Side-chain changes in an antibody Fv directed at a DUF1801 protein

The target is a bacterial protein containing a DUF1801 domain. The site is made of strands and loops, and combines a nonpolar patch with several lysines and arginines.

Target sequence: MATPKKAAPSKTATKPKKAPASKQDAGAFLAALDHPLKADIETVRKLILAASPEIAEGVKWNSLSFRHTDWFATVNLRSTTTIQLVMHTGAKVKDNPDFTIPDDTGLLVWLAKDRALATLGTGKTLKANTKAFTAIVKAWIKYV

Starting Fv, heavy and light variable domains: VH: QITLKESGPTLVKPTQTLTLTCTFSGFSLSTPLVGVSWIRQPPGKALEWLASIDWDDGNSYNPSLKSRLTVTKDTSKNQVVLTMTNMDPVDTATYYCARDDFGLFDYWGQGTLVTVSS VL: DIQMTQSPSSLSTSVGDRVTITCRASQDISDDLAWYQQKPGKAPKLLIYDADRLESGVASRFSGSGSGTDFTFTISSLQPEDVATYFCQQYYGLVFTFGQGTKLEIK

The predicted pose of the binder on its target:
């Protein structure tokens, strides 16, 4: 399921309004999370946040999600054997003809014009994908 | 162009099982984070969410009706099927399917009125 | 379940008037709130999402505001085609719930 978000013009991001402590706080969400890949999810959280100081975290789509000017990445928590992220530009699929993401290693599987899956693996495989994934995040947020 | 359309019987008898099919175009349930939901509206009353199914085979159900509901999909046919058992006159409503963005329903079918009476 | 309460339940006003409808959630729902318009015999139409974002193709006279538990929907200048029932809906929780609706009529 997805929450609709509209792509915003490029400008300095403002952090989203803090969600209530019960559900929308990413830290509280992660603390309560019972998931076999929790440690790797925390690793990916740090990677994404480190890609830019303008990136904020929160809970959207009933999962850990990341926002620049709009939401752009969401952890697929139904994936219990590999870390998978939905890369997107908010809830609704958008047709932006200038939307171009370099992906030299082929990490993204595109399922819509502005929506792709990044399957990062676990453990060693996740570590091996760190540099390529960080580059994708940095490129992606130029459009979000 | 995104469209959805509900099909199925318009008259059922009490205790019968209702089966409705949503056929849609302009989007696919293979698109991540996209789902389809069923929502009903008794005449003159509020909308009530029934069930959802998403791209990753996630099914969810309104807990008050969960024992009576099943939702399935056929992604290759762009179809979602709702089954509701043990129909009662209070279940008389217009039944809608809608594209579902985690509870945000941005495109709706025209709806189909299902009357439950003997 | 998160209960959504709208006020007023009905409203009769004149073309050109400002219309205000409120919606209260039984718990904090952040900005996970939508407003729908439903004309008689028709499906609901999404107007506003995330409390204050206008859906594409929706007239700019429609707007929304609020966060947490108290939300407001406004029509800045009522038009004849705006006669409808308006619903709020939360999508913060796992069970999606709607307000009971506000029937808007022209005097």
């Amino acid at each position: 399921m997805a929450t609709p978000k509209k792509a915003a013009p490029s400008k300095t991001a403002t952090k989203p309004k803090k969600a209530p402590a019960s559900k929308q706080d990413a830290g509280a969400f992660l603390a309560a999370l019972d998931h076999p890949l929790k440690a790797d999810i925390e690793t990916v959280r740090k990677l994404i946040l480190a890609a830019s100081p303008e990136i904020a975290e929160g809970v959207k789509w009933n999962s850990l999600s990341f926002r620049h000017t709009d939401w752009f990445a969401t952890v697929n928590l139904r994936s219990t054997t590999t870390i998978q992220l939905v890369m997107h530009t908010g809830a609704k699929v958008k047709d932006n003809p200038d939307f171009t993401i370099p992906d030299d290693t082929g990490l993204l599987v595109w399922l819509a014009k502005d929506r792709a899956l990044a399957t990062l693996g676990t453990g060693k495989t996740l570590k091996a994908n760190t540099k390529a994934f960080t580059a994708i995040v940095k490129a992606w947020i130029k459009y979000v | 162009q995104i469209t959805l359309k509900e099909s199925g019987p318009t008259l059922v008898k009490p205790t019968q099982t209702l089966t409705l099919t949503c056929t849609f175009s302009g989007f696919s349930l293979s698109t991540p984070l996209v789902g389809v939901s069923w929502i009903r509206q008794p005449p003159g009353k509020a909308l009530e969410w029934l069930a959802s199914i998403d791209w990753d085979d996630g099914n969810s159900y309104n807990p008050s009706l969960k024992s009576r509901l099943t939702v399935t999909k056929d992604t290759s046919k762009n179809q979602v099927v709702l089954t509701m058992t043990n129909m009662d006159p209070v279940d008389t409503a217009t039944y809608y399917c809608a594209r579902d963005d985690f509870g945000l329903f941005d495109y709706w079918g025209q709806g189909t009125l299902v009357t439950v009476s003997s | 379940d998160i209960q959504m309460t709208q006020s007023p339940s009905s409203l009769s006003t004149s073309v050109g008037d400002r219309v205000t409808i409120t919606c209260r959630a039984s718990q904090d729902i952040s900005d996970d709130l939508a407003w729908y318009q439903q004309k008689p015999g028709k499906a609901p139409k999404l107007l506003i999402y995330d409390a204050d974002r206008l859906e594409s193709g929706v007239a700019s006279r429609f707007s929304g505001s609020g966060s947490g538990t108290d939300f407001t929907f406004t029509i800045s200048s009522l038009q004849p085609e705006d006669v409808a029932t308006y619903f709020c809906q939360q999508y913060y929780g796992l069970v999606f719930t709607f307000g009971q609706g506000t029937k808007l009529e022209i005097k």

All structures and effects on binding described here are computed estimates, presumably reasonable but never measured. Binder residues are labelled heavy or light and are numbered sequentially along each chain, not by an antibody scheme. Each mutant is compared with its parent, the best design up to that point.

In the starting design, heavy P32, L33, W55 and F102 cover the patch around target W61, V86 and L117. Salt bridges join heavy D54 to target R78, light D31 and D32 to target K60, light R53 to target D70, and light E55 to target K92.

Consider heavy D54->P with heavy L104->D, a pair predicted to worsen binding greatly. Proline removes the CDR-H2 salt bridge to target R78 and restricts the backbone, while aspartate puts a charge at a nonpolar CDR-H3 position with no stable target contact. Either could disturb its loop, but the mutant cannot be placed reliably on the target, so its new contacts are unknown.

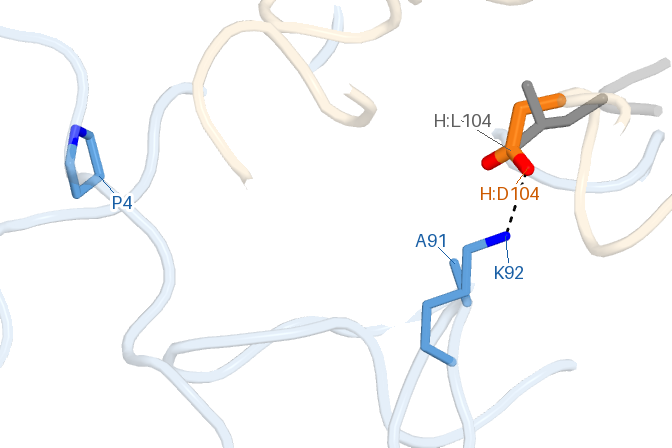
Heavy L104->D is shown with target A91 and K92, with the old side chain in gray, the new one in orange and target residues in blue. Only one of the repeated predictions is pictured each time, with dashes for its possible hydrogen bonds; the text goes by what most predictions agree on, which may be fewer bonds.

For heavy L33->V with light D32->Y, modelled binding deteriorates sharply relative to the parent. Heavy L33 in CDR-H1 rests on target W61, V86 and H88, and the shorter valine may not reach them. Tyrosine cannot reproduce the salt bridge from light D32 to target K60. No dependable pose is available to show which matters more.

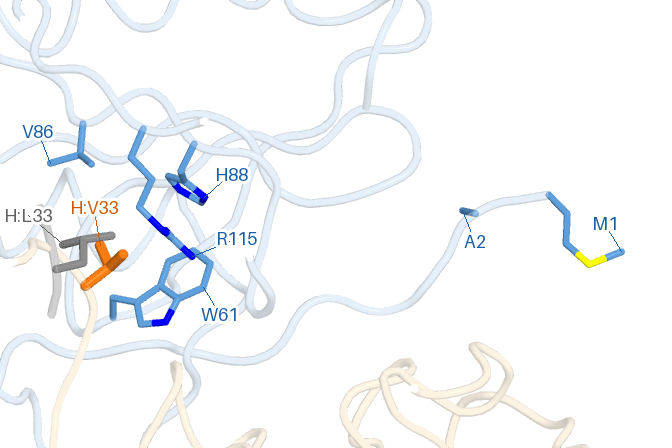
Heavy L33->V is shown with target W61, V86 and H88.

The binding prediction for heavy R99->D, light D28->W and light Y92->F together is a loss. In the parent, heavy R99 only grazes target K92, light D28 has no lasting contact, and light Y92 lies against target Q24. An acid near a lysine might seem favorable, but the mutant's placement is uncertain and these contacts do not explain the result.

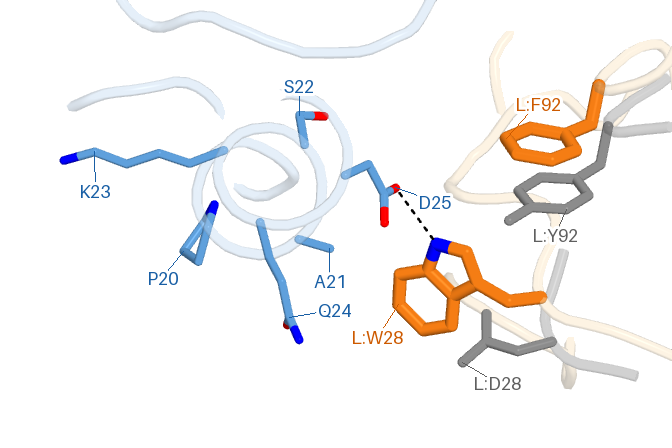
Light Y92->F and light D28->W are shown with target P20 through D25.

Under heavy L33->V and heavy R99->Q, computed binding is far worse. Glutamine removes a charge at the edge of the interface, and valine again shortens a side chain on the nonpolar patch. No clear pose emerges. Both mutants carrying this valine fare very poorly, which casts suspicion on it, although it is never tested alone.

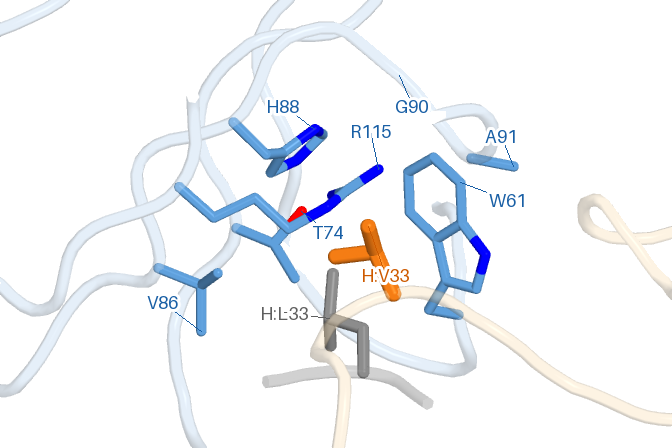
Heavy L33->V is shown among target W61, T74, V86 and H88.

The mutant with heavy W55->Y, light D50->W and light R53->Q is expected to lose much of its affinity. Tyrosine offers less surface where heavy W55 meets target N76, V86 and L117. In CDR-L2, a bulky ring replaces an acid near target K60, and glutamine gives up the charge that pairs with target D70. All three may contribute, and the binding mode is unresolved.

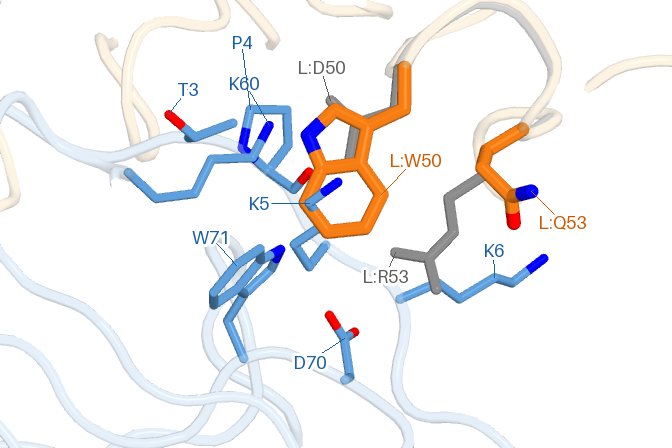
Light D50->W and light R53->Q are overlaid on the parent's pose with target K60, D70 and W71.

With heavy T31->A, light D31->N and light R53->H, predicted affinity decreases steeply. Heavy T31 makes only glancing contacts, whereas the two light residues form salt bridges to target K60 and D70. Their largely neutral replacements plausibly weaken both pairings, though there is no trustworthy pose to confirm it.

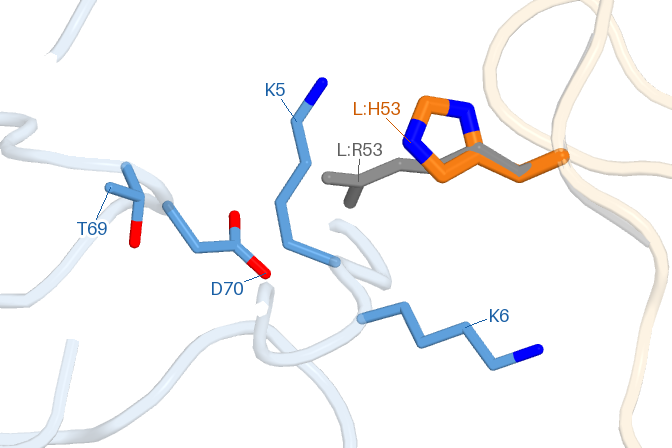
Light R53->H is overlaid on the parent's pose with target T69 and D70.

Consider light D28->A with light F96->L, which makes modelled binding much worse. Neither residue holds a steady contact with the target in the parent, and the mutant has no settled placement. The contacts leave this loss unexplained, although an indirect effect on loop shape is possible.

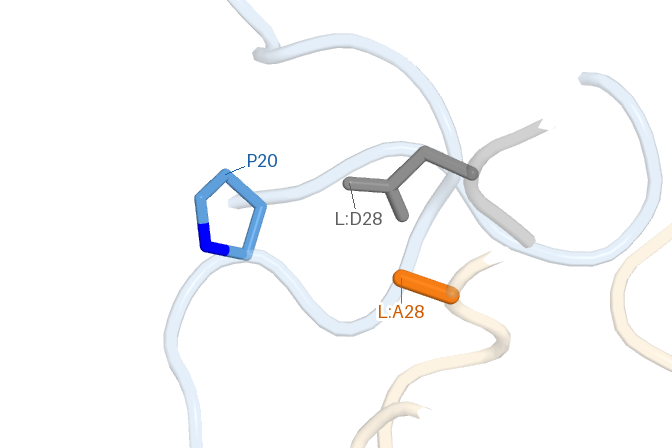
Light D28->A is shown with target P20.

For heavy T31->L with light E55->Q, predicted binding deteriorates. Leucine adds bulk where threonine skims target V93, L111, A112 and R115. Glutamine keeps roughly the shape of light E55 but lacks the charge for its salt bridge to target K92. That is a plausible cost, but the mutant's own contacts cannot be assigned.

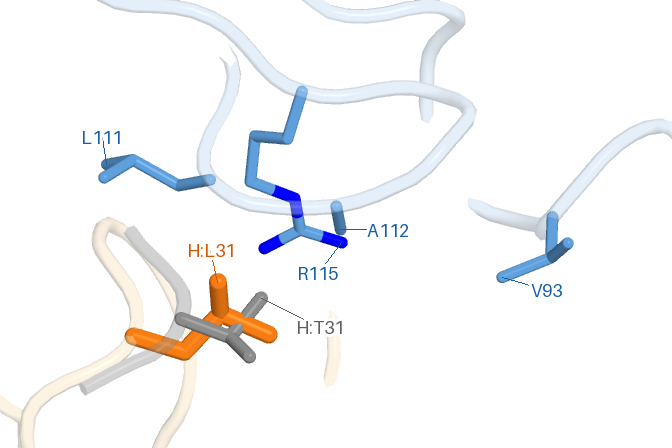
Heavy T31->L is shown with target V93, L111, A112 and R115.

The computed result for heavy V34->Q with light E55->G is a loss of binding. Heavy V34 only brushes target R115, while glycine deletes the light-chain acid that pairs with target K92. The pose is again doubtful. Two losses involving light E55 suggest that its charge is useful, without isolating it.

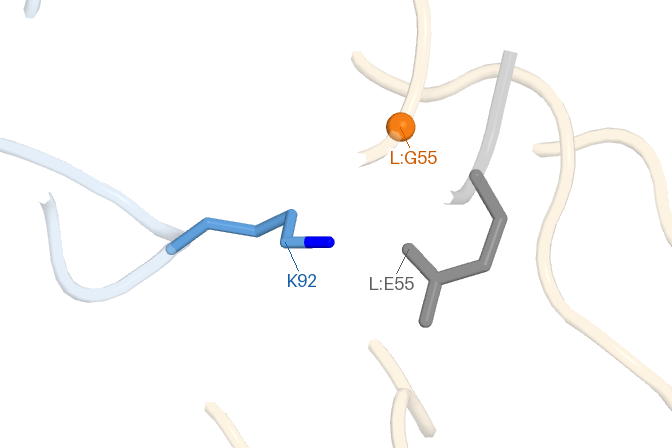
Light E55->G is shown with target K92.

Under light D28->W and light R53->Q, binding is predicted to be worse. Light D28 has no regular partner in the parent, so the removal of the salt bridge from light R53 to target D70 is the more direct explanation. The mutant's orientation is undetermined, and the starting design remains the parent.

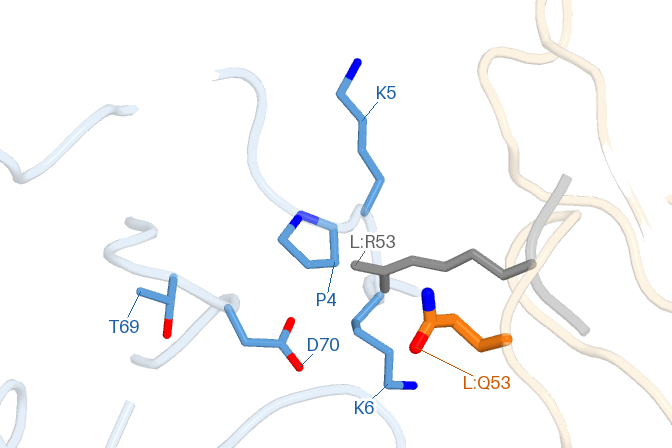
Light R53->Q is shown with target T69 and D70.

The mutant with heavy L33->M and light Y49->W is expected to gain a great deal of affinity, and it becomes the parent. Methionine keeps contact with target W61 and V86 but leaves H88, and the framework tryptophan meets target A91 and K92, where tyrosine had no steady contact. The Fv shifts, so that heavy F102 now lies against target H88 and forms a backbone hydrogen bond to target W61.

The flexible, unbranched methionine may let CDR-H3 settle more closely, though the two changes are not separated here. The new contacts apparently outweigh several costs: heavy D101 loses its hydrogen bond to target W61, heavy D56 no longer rests on target R78, and heavy R99 approaches the like charge of target K92.

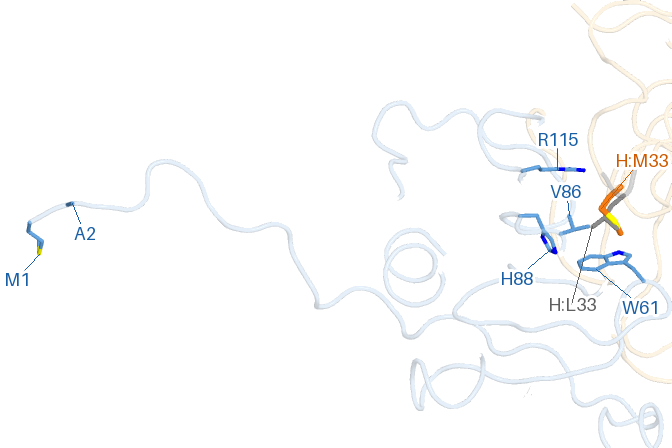
Heavy L33->M is shown with target W61, V86, H88 and R115.

With heavy V34->D and heavy D106->E, computed affinity decreases sharply. Heavy D106 forms a salt bridge with target K92 in this parent, and the longer glutamate may fit that geometry poorly. Heavy V34 hardly reaches target R115, so a charge there might instead upset the packing of CDR-H1. Neither idea can be checked without a credible pose.

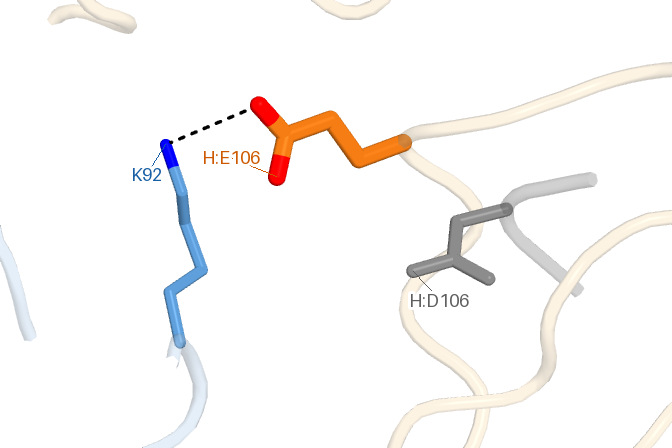
Heavy D106->E is shown with target K92.

Consider heavy T31->I, heavy D56->S and light W49->Y, which together improve predicted binding and are carried forward. Isoleucine turns a glancing contact into packing against target R115, probably along the nonpolar part of that side chain. Serine exchanges a hydrogen bond to target N76 for a backbone hydrogen bond to target R78. As the pose adjusts, heavy D54 loses its salt bridge to target R78, and heavy R99 is no longer close to target K92.

The restored light Y49 keeps the contacts with target A91 and K92, so they do not require tryptophan. This points to heavy M33 as the more important part of the earlier gain.

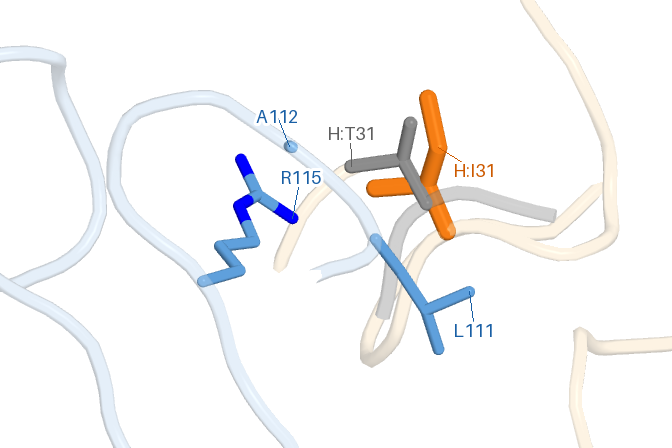
Heavy T31->I is shown with target L111, A112 and R115.

For heavy S30->R with light S30->N, modelled binding improves, and the mutant becomes the parent. Asparagine in CDR-L1 rests on target A21, whereas serine only skimmed target K23. The arginine, like the serine before it, just grazes target L111. The added contact or the accompanying shift in pose may help, but neither change can be credited alone.

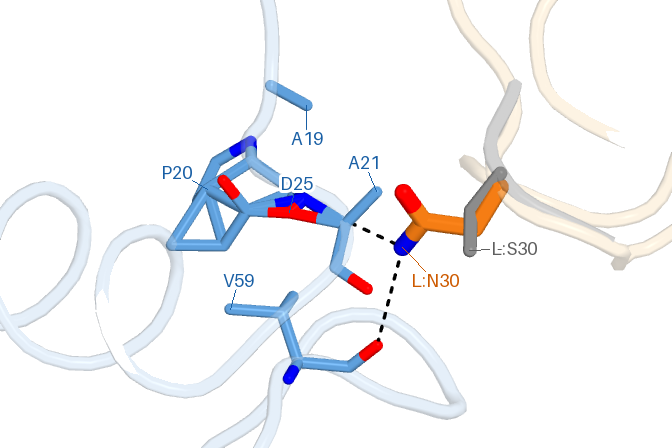
Light S30->N is shown with target A19, P20 and A21, with the previous binder overlaid on the new pose.

The binding prediction for heavy M33->L, heavy F102->S and light N30->Y is a large loss. Heavy F102 spans target W61, H88, G90, A91 and R115, while serine reaches only W61 and loses the backbone hydrogen bond. Leucine adds contacts with target T74 and H88, and tyrosine makes only faint contact with target A21 and S22.

In the altered pose, heavy D101 regains its hydrogen bond to target W61, but heavy I31 leaves target R115, light D31 loses target K60, and heavy R99 again nears target K92. Removal of the central aromatic ring is a likely cause, for which the extra leucine contacts do not compensate.

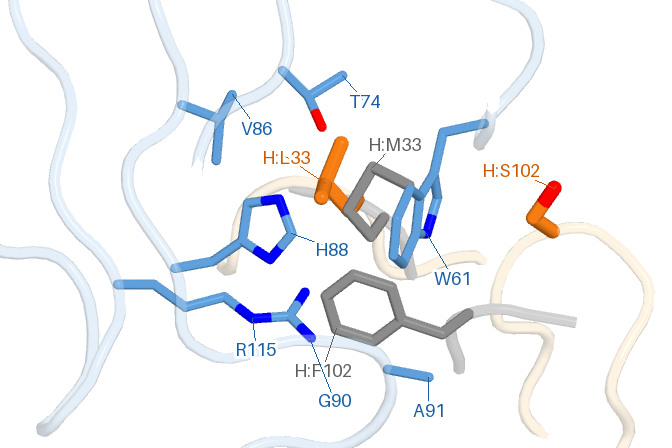
Heavy M33->L and heavy F102->S are shown with target W61, V86, H88 and R115.

Under heavy N59->E and heavy G103->K, computed binding is better, and both changes are kept. Lysine gives CDR-H3 a new contact with target W61, plausibly because a long cationic side chain suits an aromatic ring. The pose moves, and heavy S56 now also lies against target R78. Heavy position 59 has no stable contact before or after, so its contribution is unclear.

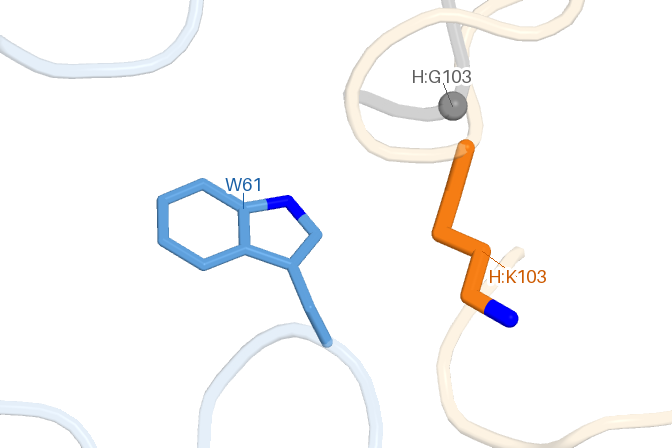
Heavy G103->K is shown with target W61.

The mutant with heavy P32->D and heavy S56->A is expected to lose much of the parent's affinity. Heavy P32 sits on target V86, L111 and L117 and makes a backbone hydrogen bond to target R115. Aspartate would bring a charge onto that nonpolar surface and loosen the loop, while alanine removes a hydroxyl beside target R78. The mutant cannot be positioned with confidence, so these reasons remain inferences.

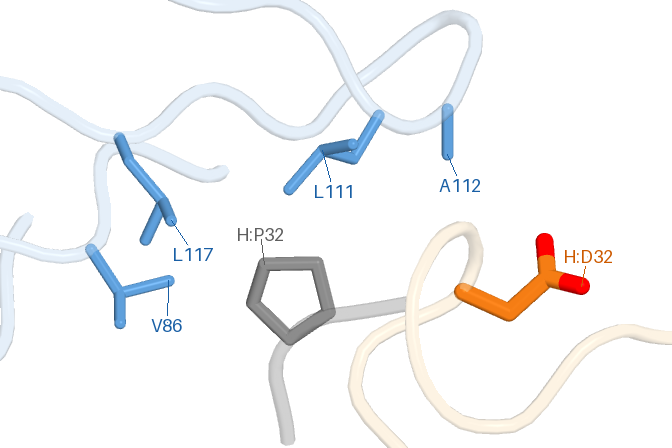
Heavy P32->D is overlaid on the parent's pose with target V86, L111 and L117.

The best design overall carries heavy S30->R, T31->I, L33->M, D56->S, N59->E and G103->K, together with light S30->N. It is predicted to bind far better than the starting Fv, and its interface is modelled with confidence.

Final Fv: VH: QITLKESGPTLVKPTQTLTLTCTFSGFSLRIPMVGVSWIRQPPGKALEWLASIDWSDGESYNPSLKSRLTVTKDTSKNQVVLTMTNMDPVDTATYYCARDDFKLFDYWGQGTLVTVSS VL: DIQMTQSPSSLSTSVGDRVTITCRASQDINDDLAWYQQKPGKAPKLLIYDADRLESGVASRFSGSGSGTDFTFTISSLQPEDVATYFCQQYYGLVFTFGQGTKLEIK

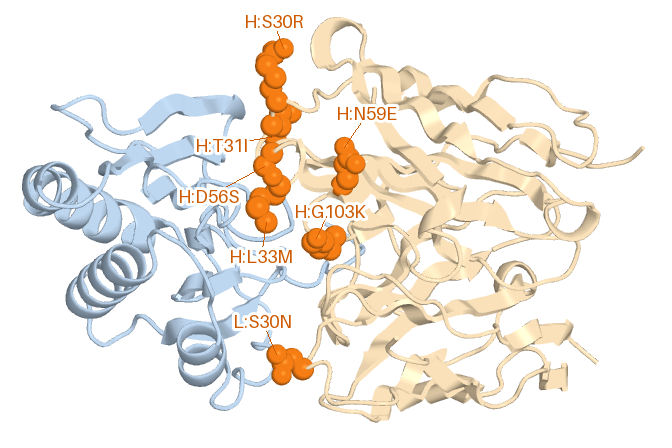
The final complex is shown with the target in pale blue, the binder in pale orange and the side chains that differ from the start as orange spheres.

The predictions favor a nonpolar center supplied by the heavy chain. Heavy I31 lies on target R115, a rigid heavy P32 on target V86, L111 and L117, and a flexible heavy M33 on target W61 and V86. Large aromatic side chains at heavy 55 and 102 extend this surface to target N76 and H88. A small polar residue at heavy 56 suits target R78, and a long lysine at heavy 103 suits target W61.

Around that center, the predictions favor complementary charges, mostly acids. Light D31, D32 and D50 pair with target K60, light E55 and heavy D106 with target K92, heavy D101 with target R115, and light D28 with target K23, while light R53 meets target D70. The changes to avoid, all inferred from combined mutants, are shrinking heavy 33 or 102, putting aspartate at nonpolar heavy 32, 34 or 104, placing proline at heavy 54, and removing the light-chain charges that form these salt bridges.